Q: What stands out about the site on this target, the NAD(P)-binding domain-containing protein from leotiomyceta?

A: An arginine, one of the few charged residues in a largely greasy patch. Everything said here about binding is inferred by computation, structures and outcomes alike; none of it has been observed in an experiment.

Q: Here are the two chains, the binder being a nanobody numbered straight along its sequence.
Target: MSNHVAFFGATGGVTNAILVHTLLAGMHATALVRTPSKLRKQLESQGLDSALLDSNLTMIEGNALDVASVKKTLLAHAQGSLPQYIVTGLGGSPALTFNWRHPGHIATLDNPTICETAARTLVTGLREIYAEQPALKAHKPLLTFISTTGVSRGPEDVPLAMRFLYHQSLAVPHKDKKAMENVYRGEMEKGQQESVFRNIVGIRPTLLAGTVSYTDAAGLEGVKVGTESKPALGYSIKRADVGHWVFENVISDKGKGKWEGEMVSLTS
Starting binder: EVQLQASGGGLVQAGGSLRLSCAASRSTSPIVIMGWYRQAPGKQRELVASISLKGLTLYPDSVKGRFAISRDNAENTVYLQMNSLKPEDTAVYYCNTIEIDDSLFWGQGTQVTVSS

Predicted complex (target, then binder):
């Protein structure tokens, strides 16, 4: 039926690469963005045709920390049906991550809670949608969220040489990523009937290398894939390879649900 | 996309000092970590110093007490003050940045040579 995808954090390099592949595959995408013209320029600079964007991309201007903006995005296409997939890759967006003296904003670089807050906002938005339109529960979306190496509940997923950097120097931003994971995993721990999602997939790449262009990829053959119980160990991966892998294995259904419910580790 | 320009390397006698600097171009994402790594011929690249946005520093024992990292957040610039230099400090020194989304960018290396 309508095979459309909602995007949060679409200007971030991994999420942007997933969006590019989605559009090139002829699927419809709805993106919540602070600056629609910025996303459009980013996509055009990567070679996407303006006619494709006009036909297949819906941009909602707004803030992923605002429940109304999230609900509008989720209901913006296909006569208000929910997307089959949600992709969220927040935390790299300048519009959501700033450190200075705006008293009305809760996100700061000192103690970032933006990933956790955005996760709670998304869950709240879906819960309100279901309360207002209970029939939409028949077609709950699959959530794919972009996390990081270094936040696992299972065996250590950080190579020995990097553990001090990850667990000491990156502890603060990774605490926010872990809190975000706990919000989404907590939804599934409530059980299928109570969860706002039909399932989740967590994506835990190592440090993101390369340029922000989806064309700057080393190829899927070099991608090492692991699970939470048996993580893949490595140092970095190109963001374009992460986005391509996620599109092929989660969005395009070539994995046929293989990774649903999993915290997938990706490195090169 | 962050571009990094490192400078300040050179030749110095043992016991001397050098100051490295590395300027990061304007970033669209907050830079959480700035760091210095070094690589001697035939060896793996190793951490020399890192500094978080809040000023948390990390040094390996081999340079602790001799090297000091600092950053200027307004200019997106990181510095490495290297004192009491030893011949084993001879290496190519690289700066890097890690952004809040775990994006990693490297600068071009600058040679540091310590003569005995």
């Amino acid at each position: 039926m309508s095979n459309h995808v909602a995007f949060f954090g679409a200007t971030g390099g991994v999420t942007n690469a997933i969006l590019v592949h989605t559009l090139l595959a002829g699927m419809h995408a709805t993106a919540l963005v602070r600056t629609p013209s910025k996303l459009r320029k980013q996509l055009e600079s990567q070679g996407l045709d303006s006619a494709l964007l006009d036909s297949n991309l819906t941009m909602i201007e707004g803030n992923a920390l605002d429940v109304a903006s999230v609900k509008k995005t989720l209901l913006a296409h296909a006569q208000g049906s929910l997307p089959q997939y949600i992709v969220t890759g927040l935390g790299g967006s300048p519009a959501l991550t700033f450190n200075w003296r705006h008293p009305g904003h809760i996100a700061t670089l000192d103690n970032p809670t933006i990933c956790e807050t955005a996760a709670r906002t998304l869950v709240t938005g879906l819960r309100e949608i279901y309360a207002e339109q209970p029939a939409l529960k028949a077609h709950k979306p699959l959530l794919t969220f972009i996390s990081t190496t270094g936040v696992s509940r299972g065996p250590e997923d950080v190579p020995l040489a990097m553990r001090f950097l990850y667990h000491q120097s990156l502890a603060v931003p990774h605490k926010d990523k872990k809190a975000m994971e706990n919000v989404y995993r907590g939804e599934m721990e409530k059980g299928q009937q109570e969860s706002v999602f039909r399932n989740i997939v967590g994506i835990r790449p190592t440090l993101l290398a390369g340029t922000v262009s989806y064309t700057d990829a080393a190829g899927l053959e070099g991608v090492k894939v692991g699970t939470e119980s048996k993580p893949a160990l490595g140092y970095s991966i190109k963001r374009a390879d992460v986005g391509h892998w996620v599109f092929e294995n989660v969005i395009s259904d070539k994995g046929k649900g293989k990774w649903e419910g999993e915290m997938v580790s990706l490195t090169s | 996309e962050v571009q990094l320009q490192a400078s300040g390397g050179g030749l110095v006698q043992a016991g001397g000092s050098l100051r490295l600097s590395c300027a990061a171009s304007r970033s669209t994402s907050p830079i959480v970590i700035m760091g210095w790594y070094r690589q001697a011929p035939g060896k793996q690249r190793e951490l020399v110093a890192s500094i978080s946005l809040k000023g948390l520093t990390l040094y390996p024992d081999s340079v602790k007490g001799r090297f000091a990292i600092s950053r200027d957040n307004a200019e997106n610039t990181v510095y490495l003050q290297m004192n009491s230099l030893k011949p084993e400090d001879t290496a190519v020194y690289y700066c890097n940045t890690i952004e809040i989304d775990d994006s990693l960018f490297w600068g071009q290396g600058t040679q540091v040579t310590v003569s005995s």
How does the binder meet that arginine?

A: Through CDR3. Binder S103 hydrogen-bonds to target R239. Beside it, D102 hydrogen-bonds to T148 and H174, while its backbone pairs with L208. Greasy binder residues cover much of the rest: I33 in CDR1 lies on L165, S169 and L170, L58 in CDR2 on F164, and I98 and L104 in CDR3 on L207. This is the first parent sequence; an edit that improves on it is carried forward.

Q: Take the first mutant, S52L with K54A, both in CDR2. S52 only grazes target S169, and K54 has no steady contact. Is complex formation favoured or disfavoured?

A: Strongly disfavoured, by prediction, so the parent sequence stays. The model finds no placement it trusts, so new contacts can't be read. One possible reason is that leucine swaps a small polar side chain for a bulky greasy one beside polar S169. The two edits can't be separated.

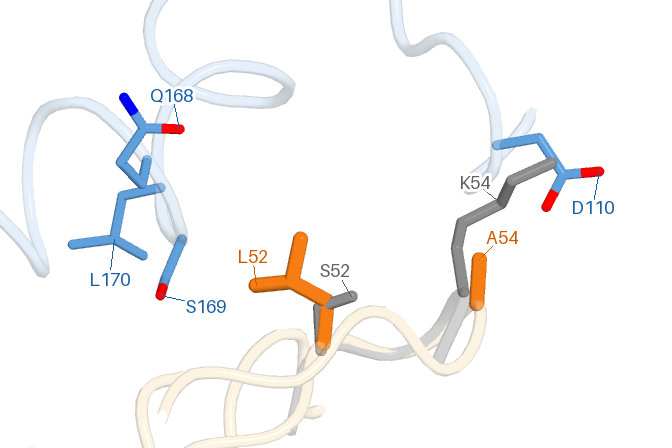
S52L and K54A laid onto the parent's pose near target D110, Q168, S169 and L170, with old side chains gray, new ones orange and the target blue. Here and below, any dashes link polar atoms that lie close in one sampled model; some don't hold up in repeat predictions, and the text doesn't count them.

Q: Next, I33Y, L58Y and I98K. In the parent sequence, I33 rests on L165, S169 and L170, L58 on F164, and I98 on L207. Do these edits make the association less stable?

A: Yes, much less stable in the model, and the parent sequence is unchanged. The predicted pose is too uncertain to give contacts. Lysine probably suits the greasy neighbourhood of L207 poorly because it carries a charge, though any of the three could be responsible.

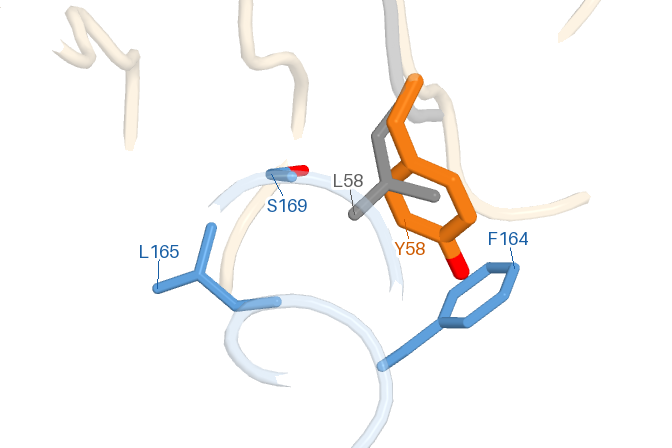
L58Y laid onto the parent's pose, with target F164, L165 and S169.

Q: Now S29Y in CDR1, L56Q in CDR2 and D102L in CDR3. S29 grazes G92 and P94, L56 grazes Q168 and S169, and D102 holds T148 and H174. Hey, good idea or bad idea for binding?

A: Good idea: predicted affinity rises, and this becomes the parent sequence. L102 gives up the side-chain hydrogen bonds but settles on T148, L170 and P173, keeping its backbone bond with L208. Y29 now lies on G92, and Q56 on F164. Leucine probably suits L170 and P173 better than a charged aspartate does, but the gain belongs to all three edits together.

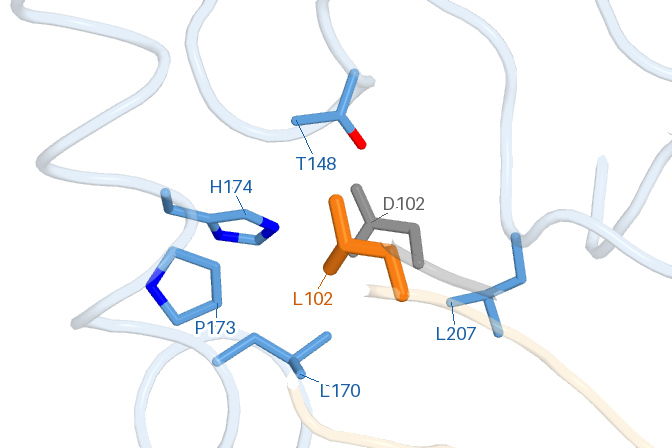
D102L, with target T148, L170, P173, H174 and L207.

Q: Y29Q and V32L, both in CDR1. Y29 lies on G92 and V32 on S169. What's the effect on binding?

A: Negative, and heavily so, according to the prediction. The parent sequence keeps Y29 and V32. No reliable pose emerges for the mutant. Glutamine lacks tyrosine's aromatic ring, which may matter here, but V32L came along too.

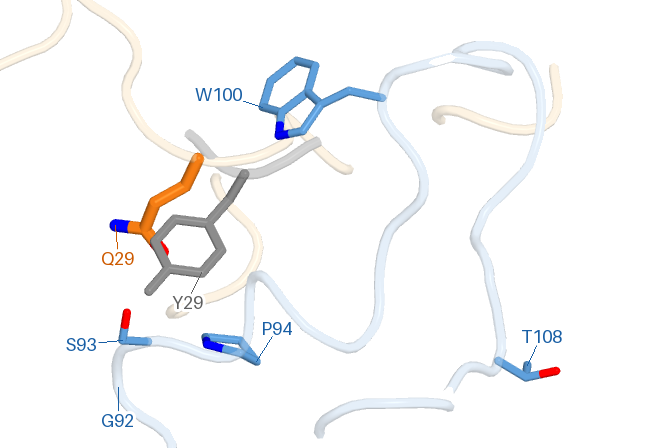
Y29Q, with target G92, S93, P94, W100 and T108.

Q: Four edits: P30R in CDR1, Q56L in CDR2, and D101N and L104I in CDR3. P30 grazes T108, Q56 rests on F164, D101 has no steady contact, and L104 covers L207 and Y235. Any binding benefit?

A: Yes, a predicted benefit, and all four edits join the parent sequence. The backbone of R30 now hydrogen-bonds with that of A107. L56 moves to L165, and I104 reaches L207, A209 and S236 while keeping its backbone bond with L208. N101 still has no steady contact. Isoleucine keeps position 104 greasy, which fits L207 and A209, but no single edit can claim the gain.

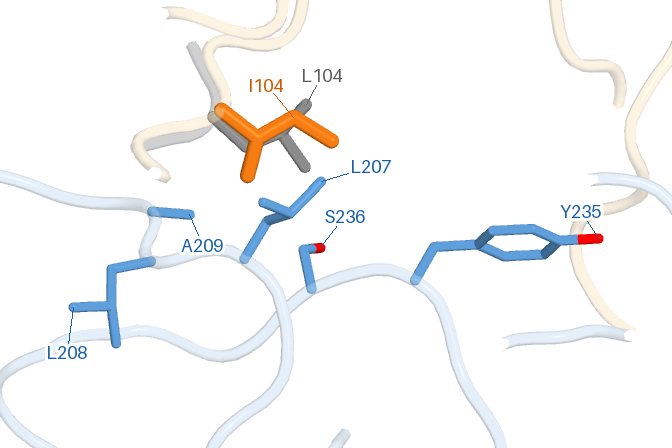
L104I, with target L207, L208, A209, Y235 and S236.

Q: Y29H and I100G. Y29 now touches P94 and L109, and I100 in CDR3 touches T108 and P173. Is complex formation favoured or disfavoured?

A: Strongly disfavoured in the computed ranking; the parent sequence holds. H29 keeps P94 but loses L109, and G100 merely brushes L170 and P173. Glycine has no side chain to cover the greasy surface, a likely part of the loss. The backbone bond between R30 and A107 goes as well.

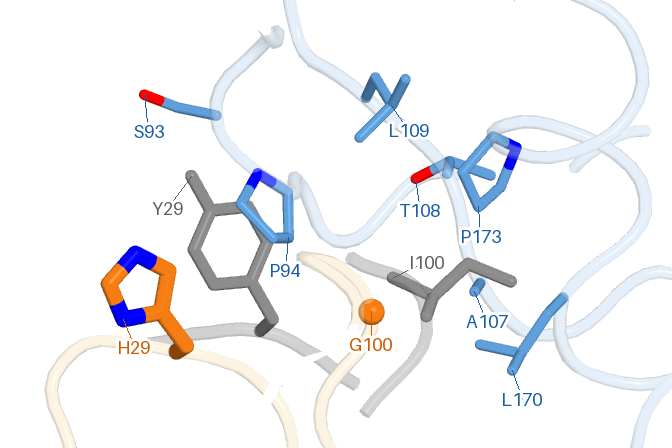
Y29H and I100G, with target S93, P94, A107, T108, L109, L170 and P173.

Q: T28L, S52I and I98M, one in each CDR. T28 makes a backbone hydrogen bond with A107, S52 grazes L165 and S169, and I98 covers Y166, L170 and L207. Is the association less stable?

A: Yes, far less stable by prediction, so nothing is carried forward. The model can't place this mutant with confidence. Methionine is longer and more flexible than isoleucine, which may fit less well, but the three edits are not separated.

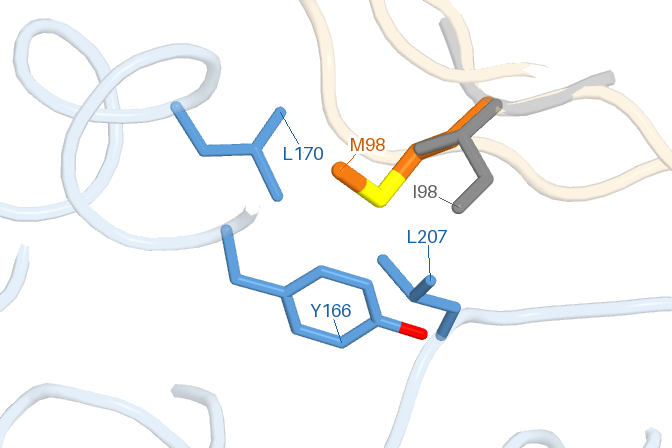
I98M laid onto the parent's pose, with target Y166, L170 and L207.

Q: Hey, Y29L and I98Y: good idea or bad idea? Y29 rests on P94 and L109, and I98 on Y166, L170 and L207.

A: Bad idea; predicted binding drops sharply, and the parent sequence stays. Again there is no dependable pose to read. Leucine is greasy but not aromatic, and tyrosine is much bulkier than isoleucine, so either swap might be at fault.

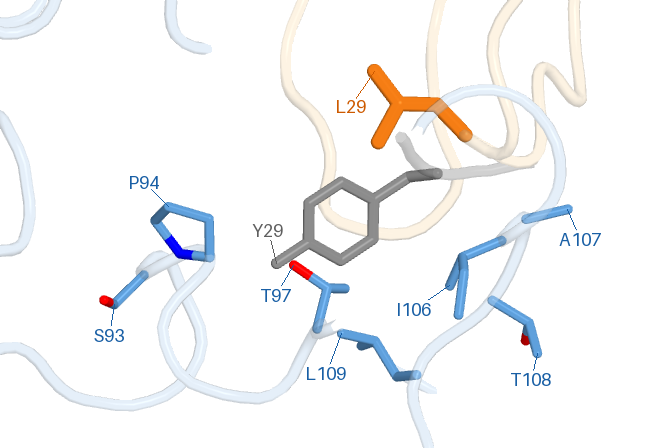
Y29L laid onto the parent's pose, with target S93, P94, T97, I106, A107, T108 and L109.

Q: S52A, L56Y and S103I. S52 grazes L165 and S169, L56 sits on L165, and S103 hydrogen-bonds to R239. What's the effect on binding?

A: Negative, by a large predicted margin; the parent sequence is kept. The whole pose shifts. I103 lies against L208 and R239 but cannot hydrogen-bond through its side chain, a plausible cost. Y56 moves to F164, A52 still grazes S169, and Y29 loses both P94 and L109.

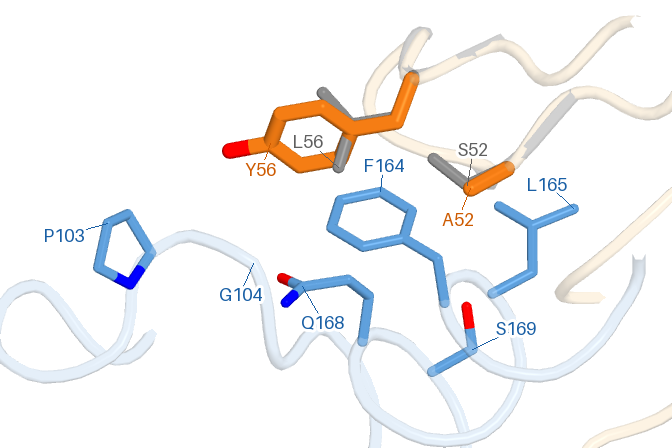
L56Y and S52A, with the old binder laid onto the new pose, near target P103, G104, F164, L165, Q168 and S169.

Q: Y29F and V32I in CDR1. Y29 lies on P94 and L109, and V32 on S169. Any binding benefit?

A: None. It's a predicted liability, and a large one, so the parent sequence stands. The pose shifts, F29 has no steady contact, and I32 turns up on target I106. Phenylalanine keeps the ring but lacks the hydroxyl, which may matter; V32I could equally be to blame.

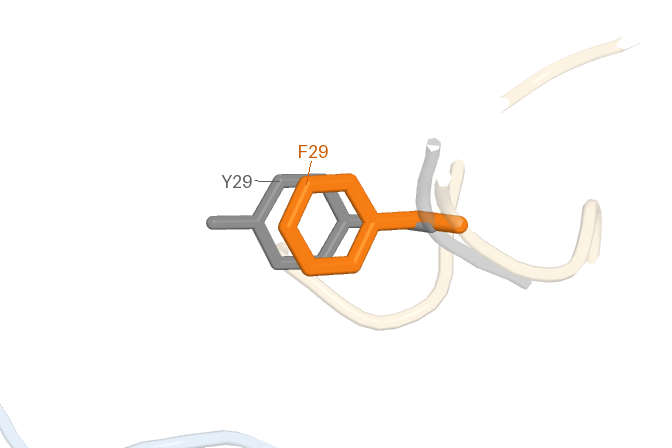
Y29F, with the old binder laid onto the new pose and no target residue close enough to be drawn.

Q: S27A in CDR1 and I51Q in CDR2. S27 grazes I106 and I51 grazes L165. Is complex formation favoured or disfavoured?

A: Neither; predicted formation is about the same, and the parent sequence is retained. A27 and Q51 make no steady contact. Both original residues were only marginally involved, which probably explains the small effect.

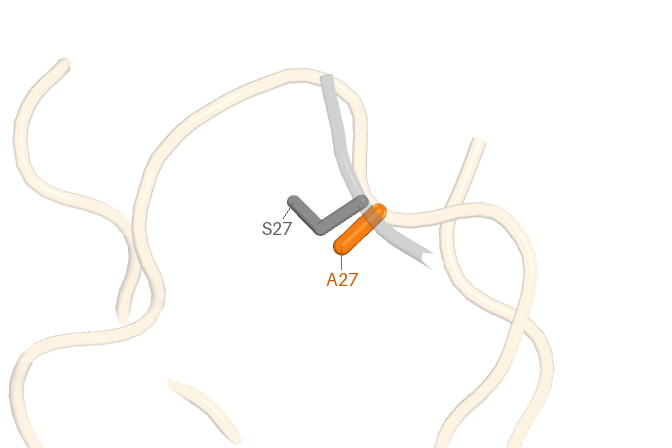
S27A, with no target residue close enough to be drawn.

Q: R30I, I100A and N101D. R30 makes its backbone bond with A107, I100 covers T108 and P173, and N101 has no steady contact. Do they make the association less stable?

A: Yes, much less stable in the prediction, leaving the parent sequence as it was. I30 finds L96, but A100 only skims its neighbours, P173 among them, and D101 grazes P94. Alanine is probably too small to replace isoleucine's greasy cover, though the other two edits may contribute.

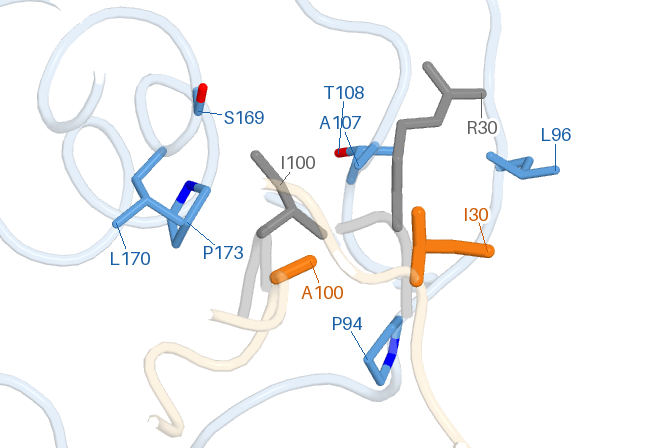
I100A and R30I, with target P94, L96, A107, T108, S169, L170 and P173.

Q: Hey, T28A and I98V: good idea or bad idea? T28 has its backbone bond with A107, and I98 covers Y166, L170 and L207.

A: Good idea, with a predicted rise in affinity; both enter the parent sequence. V98 keeps L170 and L207 but gives up Y166, and A28 has no steady contact. R30 now rests on P94, while I100 adds P94 and A107. Valine stays greasy with slightly less bulk, which may suit the spot, but the edits came as a pair.

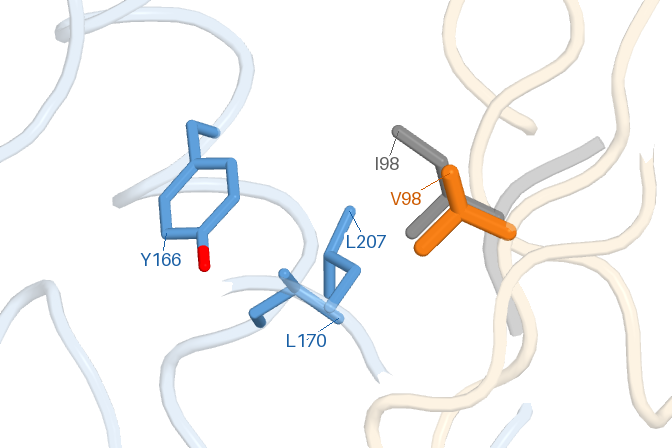
I98V, with target Y166, L170 and L207.

Q: S50P and L58F, both in CDR2. S50 grazes M162 and L165, and L58 covers A161, M162 and L165. What's the effect on binding?

A: Positive, by prediction, and the pair becomes part of the parent sequence. P50 now sits firmly on M162 and L165, F58 concentrates on A161, and I33 gains M162. Proline offers more greasy surface than serine, a likely help here, though the edits aren't tested apart.

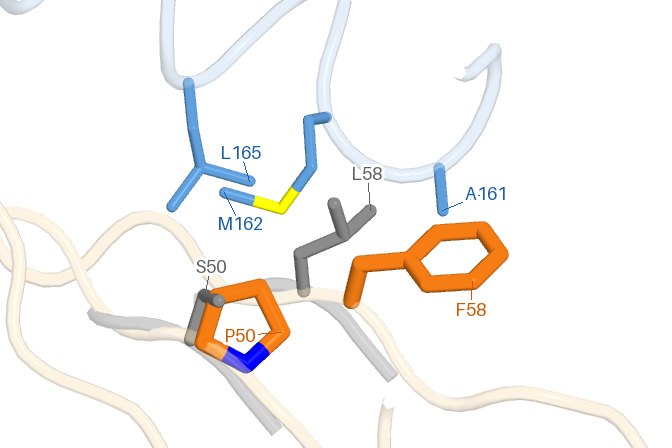
L58F and S50P, with target A161, M162 and L165.

Q: Last, Y29F, R30E, S52A and L102Y. Y29 rests on P94, A95 and L96, R30 on P94, and L102 on T148, L170, P173 and L207. S52 now hydrogen-bonds to Q168. Any binding benefit?

A: None. It's a liability, predicted to be plainly worse, so the parent sequence stays. Y102 actually gains contacts, including hydrogen bonds to H174 and to the backbone of P173, so position 102 doesn't explain the loss. F29 still touches P94, and E30 only grazes A107 and T108. A52 lies on L165 but cannot hydrogen-bond to Q168 through its side chain, one possible cost.

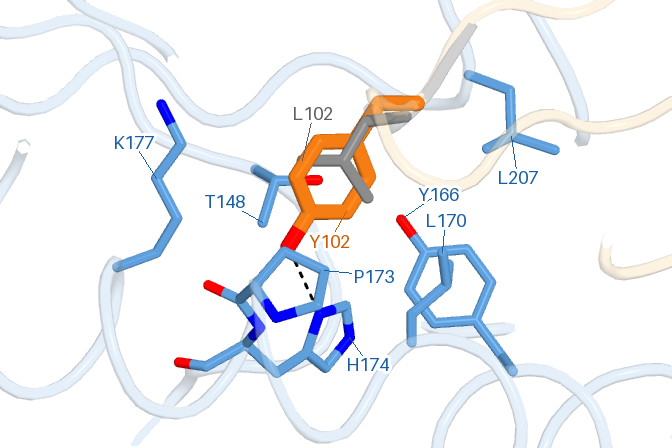
L102Y, with target T148, Y166, L170, P173, H174, K177 and L207.

Q: So which design comes out on top?

A: The parent sequence as it stood after S50P and L58F, predicted to be far better than the start.
Final binder: EVQLQASGGGLVQAGGSLRLSCAASRSAYRIVIMGWYRQAPGKQRELVAPISLKGLTFYPDSVKGRFAISRDNAENTVYLQMNSLKPEDTAVYYCNTVEINLSIFWGQGTQVTVSS

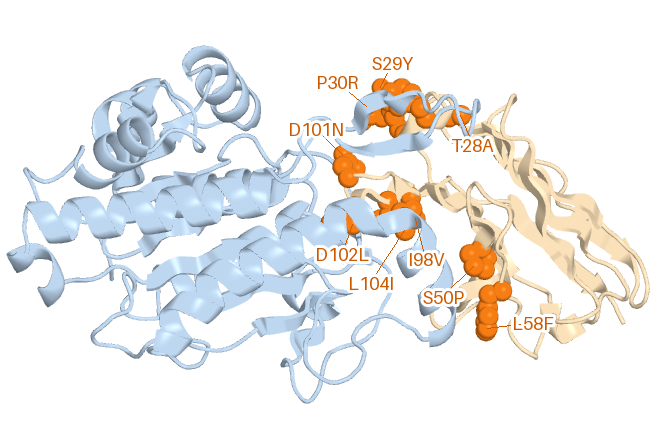
The whole final complex, target pale blue and binder pale orange, with the side chains that differ from the start shown as orange spheres.

Q: What does this target want from a binder, then?

A: The predictions favor a greasy CDR3 with a few polar anchors. Keep I100 large enough to cover P94, T108 and P173; both cuts, to glycine and alanine, sit in losing mutants. At 98, prefer a compact branched side chain, valine or isoleucine, over lysine, methionine or tyrosine. Leucine at 102 and isoleucine at 104 belong to improved designs, and S103 is worth keeping for R239.

In CDR1, keep Y29 near P94: glutamine, histidine, leucine and phenylalanine all appear in losing mutants, though never alone. Leave V32 and I33 as they are, and R30 too, since isoleucine and glutamate there also come with losses.

In CDR2, P50 and F58 give M162, L165 and A161 greasy partners. Keep S52 small and polar, able to reach Q168. Position 56 is less clear, since both glutamine and leucine appear in improved designs. Above all, avoid placing charge against the greasy surface or trimming the side chains that cover it. Most edits came in groups, so these are leanings, not proofs.